# A minibinder against a Flavobacterium Hsp20 protein

A phenylalanine on a strand of the target, an Hsp20/alpha crystallin family protein from Flavobacterium, lies among side chains from two helices of a 94-residue minibinder. Beside these helices, a binder strand pairs with a target strand.

Target sequence: MTSKISLLEEENKLLKDSIKRNAENFLHSLHLIGIPHSKISKVGRNDSIAVLVHPFDIKLPEYEIYKIENNKKIKIENNNSTFFNYKFKPKSINDNRIKLVIKIPEKNKFVEINGDITIDIEN

Starting binder: SEVREELRELMEDRPFPRIEIQGPGGSFSADPDELLEVLEERLGDPHAYELLVSVLAYLKVEREDPDLSDEERAERIREAAREILEELREEARR

In silico complex, binder last:
């Protein structure tokens, strides 16, 4: 026989699981918008990409920003806003792929959002 | 609309790079005309509208104050995006 308290506890668990799932889905639905500062970057010249996290009117916890080089994550910095500037200096015309990951804490784990940006480079 | 014209004017001020958008459905890049087409095609889709608002807000703040710190720029972008979104809502009510 199920007590009234036991039934309420089960209903509360189901509600909490649904809220947790919705929060995770929201974070996975974020967009990264990359806006290069230059239309064409130059080899050996410092340049940047503005990175926007969309939607813009949200509160984010402090998250970590990584770049991917040779399949390895290299931490760049922390951020807590919907904007950051990624600075780089191209080594060659073929150094034109910028892979970024932001790791956003959610409860006991992280949600990762990937950015894979191709830029135009000239000598 | 006033927002579309403002976007066009901001894009004409300098050689404009392609904009990269990454999301759950994958990625794409767009030049300014393609972004305007997305706005026209997706009219009434608030998620698509707000994405373009974010781009416009960034461009507006960059033009107005290119030397802001990242923290100041983020707040200014948020403020500009709210204003642009309010303008779009007013235009829809006319």
């Amino acid at each position: 026989m199920t007590s009234k308290i036991s039934l309420l506890e089960e209903e509360n668990k189901l509600l909490k699981d649904s809220i947790k799932r919705n929060a995770e889905n929201f974070l996975h639905s974020l967009h990264l918008i990359g806006i290069p500062h230059s239309k064409i970057s130059k080899v050996g010249r410092n340049d940047s990409i503005a990175v926007l996290v969309h939607p813009f009117d949200i509160k984010l916890p402090e998250y970590e920003i990584y770049k991917i080089e040779n399949n390895k994550k290299i931490k760049i910095e922390n951020n807590n806003s919907t904007f950051f500037n990624y600075k780089f200096k191209p080594k060659s015309i073929n150094d034109n792929r910028i892979k970024l990951v932001i790791k956003i804490p959610e409860k006991n784990k992280f949600v990762e959002i990937n950015g894979d940006i191709t830029i135009d480079i000239e000598n | 609309s006033e927002v579309r014209e403002e976007l066009r004017e901001l894009m004409e001020d300098r050689p404009f790079p392609r904009i990269e958008i990454q999301g759950p459905g994958g990625s794409f890049s767009a030049d300014p005309d393609e972004l305007l087409e997305v706005l026209e095609e997706r009219l009434g889709d608030p998620h698509a509208y707000e994405l373009l608002v974010s781009v416009l807000a960034y461009l507006k703040v960059e033009r107005e104050d290119p030397d802001l710190s990242d923290e100041e720029r983020a707040e200014r972008i948020r403020e500009a995006a709210r204003e642009i979104l309010e303008e779009l809502r007013e235009e829809a009510r006319r």

All structures and binding outcomes here are computational predictions, computed from modelled interfaces rather than measured. Each variant carries edits to the binder and is compared with the template, the best design so far.

## Y58->F and I77->S

With Y58->F and I77->S, the binder is predicted to bind less avidly. F58 keeps the tyrosine's contacts with target I35, A50, L52 and F83, while serine gives up the isoleucine's packing on F83. That loss is a plausible cause, though the edits are not separated.

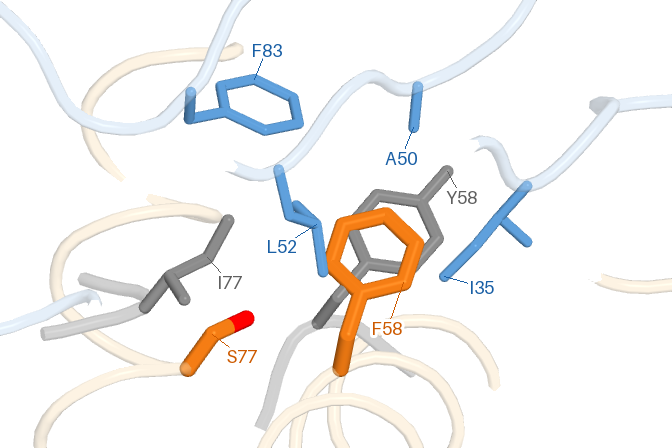
Y58->F and I77->S with target I35, A50, L52 and F83; old side chains are gray, new ones orange and target residues blue. Here and below, any dashes link polar atoms that lie close in one sampled model; a bond that most other predictions lack is treated as absent in the text.

## R18->N and A81->Y

The variant with R18->N and A81->Y is expected to bind about as tightly as the template. Loop position 18 remains peripheral. In helix 4, tyrosine extends alanine's contact with target F56 to H54 and D57, but binder R82 loses its salt bridge to D57, perhaps offsetting the gain.

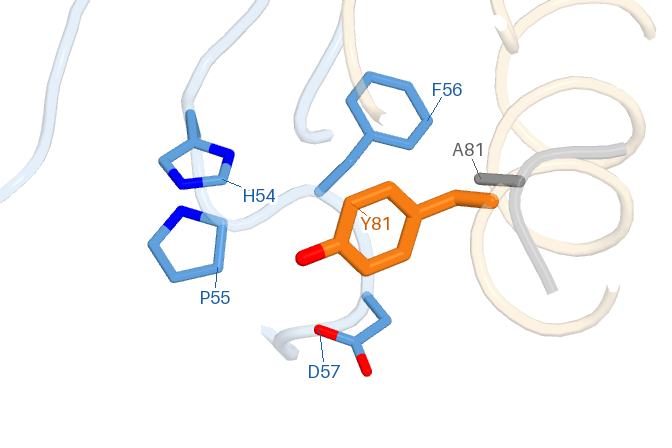
A81->Y with target H54, P55, F56 and D57.

## E50->F and D70->H

The E50->F, D70->H variant is predicted to engage the target about as strongly as the template. Position 50 only grazes the target either way. H70 keeps the packing on target F83, adds F84 and hydrogen-bonds to the N85 backbone, without evident benefit.

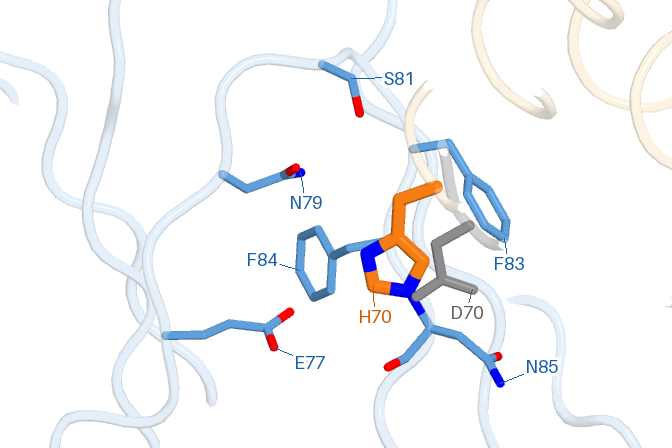
D70->H with target E77, N79, S81, F83, F84 and N85.

## R14->E, G23->V, H47->L and L85->F

Together, R14->E, G23->V, H47->L and L85->F are predicted to be unfavorable for binding. V23 and L47 pack on target H31, but binder P24 loses that residue and S29. E14 drops arginine's hydrogen bond to the target H37 backbone, and F85 lacks leucine's packing on target F56.

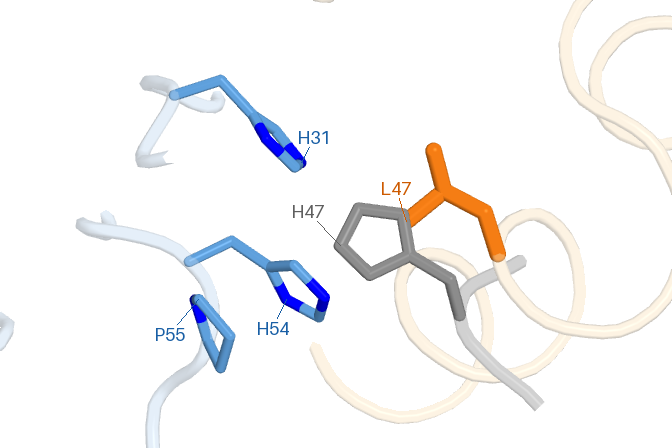
H47->L with target H31, H54 and P55.

## I19->G and S54->D

With I19->G and S54->D, the binder is expected to bind far less avidly. The pose shifts. D54 keeps a hydrogen bond to target H54 and reaches F56, but glycine cannot replace isoleucine's packing on target I35, and binder E20 loses its backbone pairing with target G34. The flexible glycine may loosen the strand.

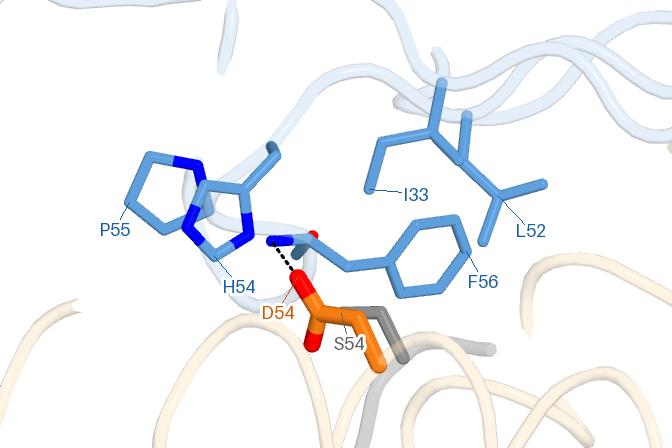
S54->D with target I33, L52, H54, P55 and F56.

## R18->W, H47->V, V55->T and Y58->R

The variant combining R18->W, H47->V, V55->T and Y58->R is predicted to bind far less tightly than the template. No reliable pose emerges, so new contacts are unknown. In the template, V55 touches target I33 and Y58 lies against target I35, A50, L52 and F83, a nonpolar surface probably ill suited to threonine's hydroxyl and arginine's charge.

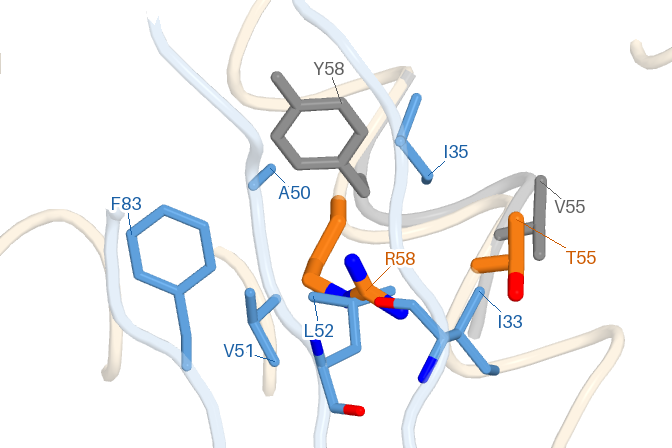
Y58->R and V55->T, laid onto the template's pose, with target I33, I35, A50, V51, L52 and F83.

## L51->Q and R82->V

The L51->Q, R82->V variant is predicted to engage the target less strongly. Glutamine in helix 3 still touches target H31 and H54, and hydrogen-bonds to H31, but loses leucine's packing on I33. Valine removes the salt bridge to target D57. Either loss could contribute.

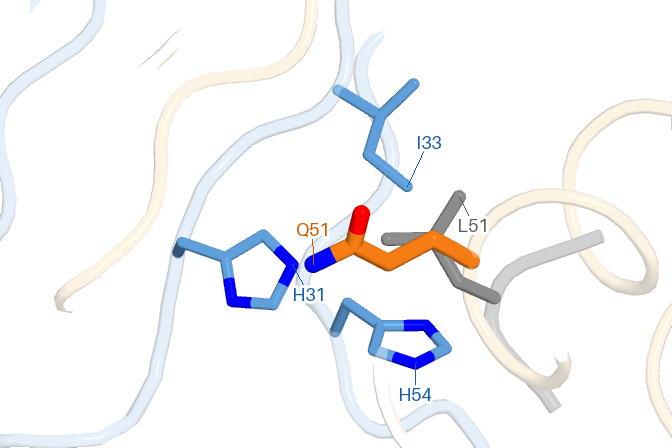
L51->Q with target H31, I33 and H54.

## G25->E and D70->L

G25->E and D70->L are jointly predicted to be favorable for binding. Loop residue E25 hydrogen-bonds to target H31, where glycine made no steady contact, and leucine replaces a charge against target F83. Both changes make chemical sense, and this variant becomes the template.

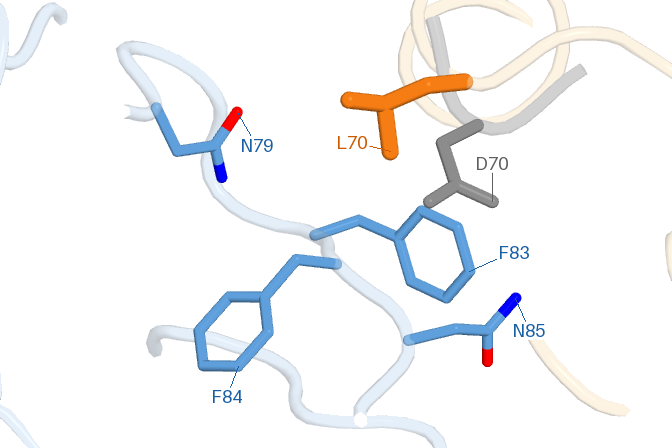
D70->L with target N79, F83, F84 and N85.

## R18->T and I19->M

With R18->T and I19->M, the binder is predicted to bind far less avidly. The model cannot place it with confidence. In the template, R18 only skims the target, whereas I19 packs on target I35. Both variants replacing I19 fare badly, suggesting that its branched, strand-favoring side chain matters, although neither isolates it.

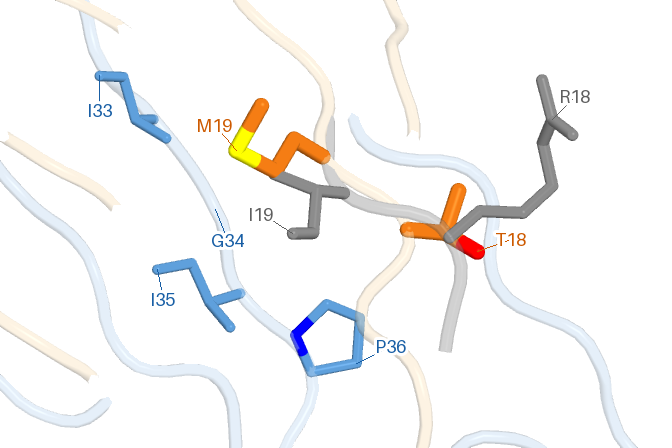
I19->M and R18->T with target I33, G34, I35 and P36.

## Q22->H

Taken alone, Q22->H is expected to leave binding about as tight as the template's. Histidine keeps the backbone hydrogen bond with target L32 and the packing on G115, and adds D116. Strand pairing uses main-chain atoms, which may explain the tolerance.

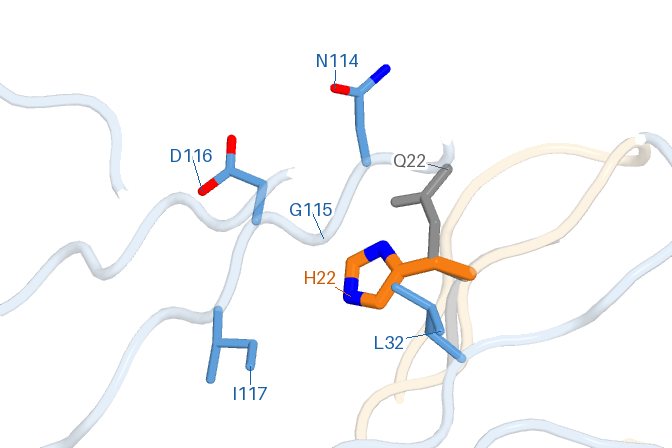
Q22->H with target L32, N114, G115, D116 and I117.

## S54->E

The S54->E variant is predicted to engage the target more strongly, and becomes the template. Serine offers only a hydrogen bond to target H54. Glutamate keeps it, reaches the F56 backbone and packs on L52, H54 and F56. Its length apparently lets it cover nonpolar surface while finding polar partners. The earlier aspartate makes some of these contacts, but is confounded by I19->G.

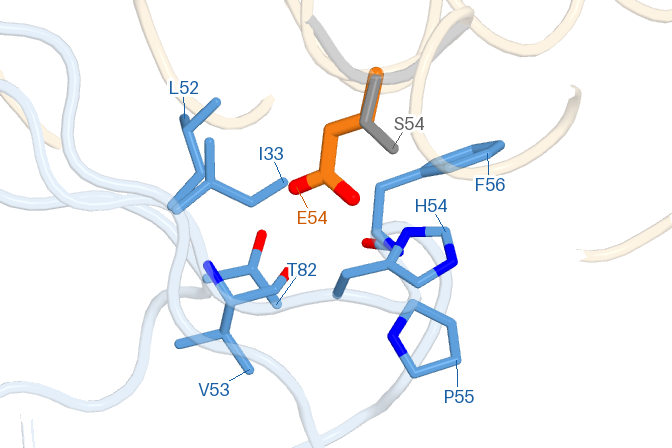
S54->E with target I33, L52, V53, H54, P55, F56 and T82.

## E20->S and L70->N

E20->S with L70->N is predicted to be favorable for binding, and both are carried forward. Serine preserves the pairing with target G34 and packing on I117. Asparagine stays against target F83 and F84 and adds a hydrogen bond to N79, so position 70 need not be hydrophobic. Binder R78 gains a hydrogen bond to target T82, while binder R82 loses target F56 and D57.

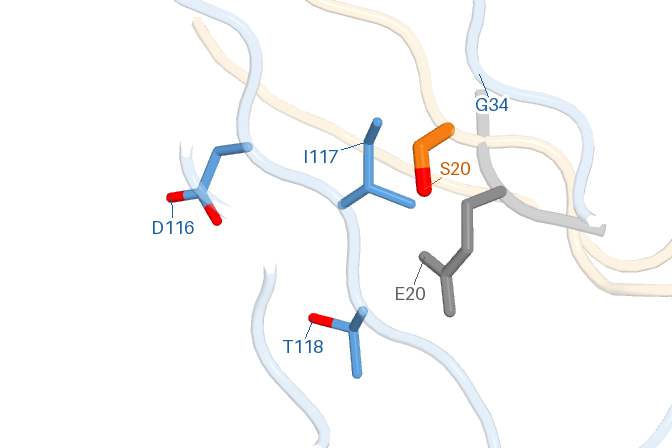
E20->S with target G34, D116, I117 and T118.

## A48->L

With A48->L, the binder is predicted to bind less avidly. Neither side chain at this helix 3 position steadily touches the target. Binder L43 loses its packing on target H31 while binder E25 gains some, so the effect may be indirect.

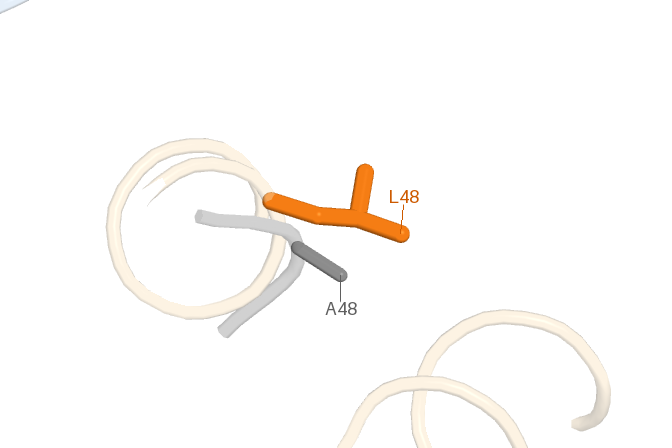
A48->L, with no target residue close enough to draw.

## I21->L, P46->E, E71->D and R89->K

The variant carrying I21->L, P46->E, E71->D and R89->K is expected to bind less tightly than the template. L21 still packs on target H31 and I33, positions 46 and 89 make no steady contact, and the shorter D71 loosens its contact with target S81. Binder L43 and L51 both lose target H31, which may account for the decline.

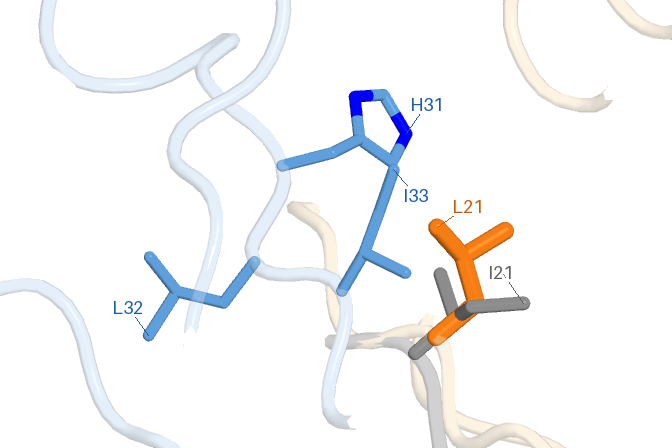
I21->L with target H31, L32 and I33.

## Q22->N, D45->F, H47->V and E50->D

The variant with Q22->N, D45->F, H47->V and E50->D is predicted to engage the target more strongly, and becomes the template. Asparagine keeps the contacts with target L32, N114 and G115, and adds packing and a hydrogen bond to the backbone at D116. F45 makes no steady contact, while V47 and D50 only brush target H54. N22 offers the clearest explanation, but its contribution is not isolated.

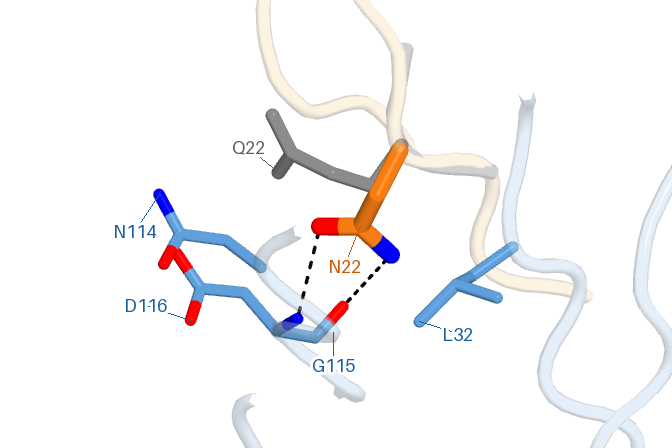
Q22->N with target L32, N114, G115 and D116.

## E62->R and E71->H

E62->R and E71->H together are predicted to be neutral for binding. Old and new side chains alike merely graze the target, near H37 and S81 respectively, which may explain why changing their charges matters little.

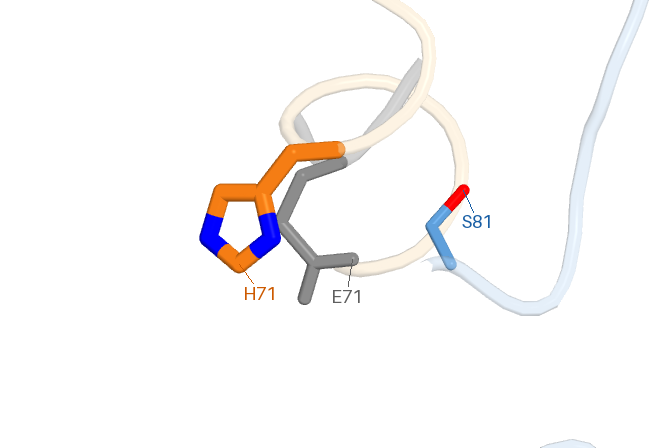
E71->H with target S81.

## R78->E

With R78->E, the binder is expected to bind much as before. Glutamate loses arginine's hydrogen bonds to target T82 and the F56 backbone, but packs on F56 and D57. Binder E54 bonds to that backbone instead, possibly compensating. The template keeps R78.

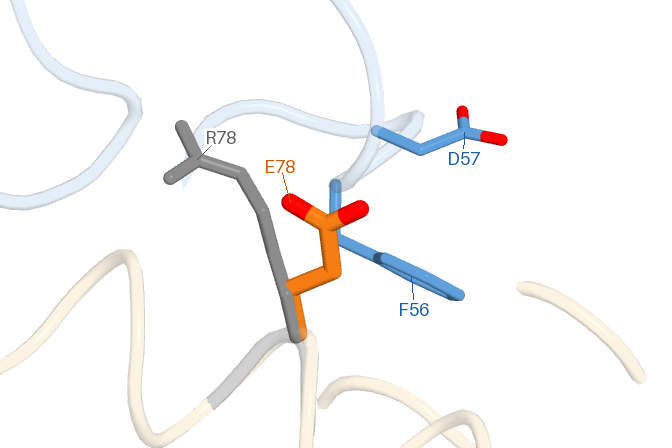
R78->E with target F56 and D57, the old binder laid onto the new pose.

## What the target asks of a binder

The best design carries E20->S, Q22->N, G25->E, D45->F, H47->V, E50->D, S54->E and D70->N. It is predicted to bind far better than the start, with a confidently modelled interface.

Final binder: SEVREELRELMEDRPFPRISINGPEGSFSADPDELLEVLEERLGFPVAYDLLVEVLAYLKVEREDPDLSNEERAERIREAAREILEELREEARR

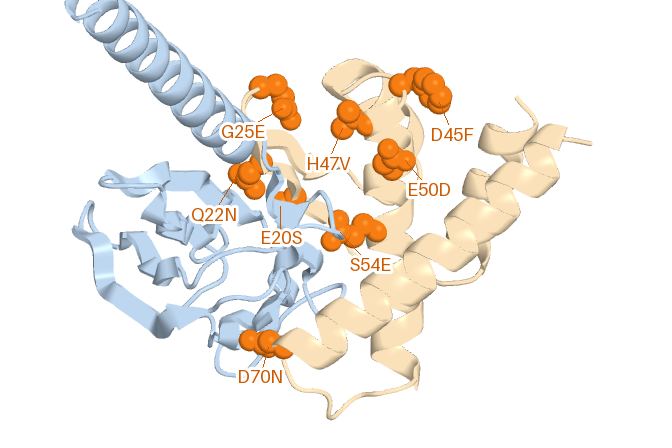
The final complex, with the target pale blue, the binder pale orange and side chains that differ from the start as orange spheres.

The predictions favor a binder strand paired with target L32 and G34, with isoleucine at 19 against target I35 and compact polar residues at 20 and 22. They favor keeping binder L51, V55, Y58 and I77 on the nonpolar surface formed by target I33, I35, L52 and F83. Around it, the favored designs place glutamate at 25 toward target H31 and asparagine at 70 toward target N79. The clearest single predicted gain is glutamate at 54, against target H54 and F56.

The predictions tolerate charge changes at binder positions 62, 71 and 78. They disfavor leucine at 48 and, on evidence from combined edits, replacing I19, putting polar side chains on the nonpolar surface, or disturbing the packing around target H31.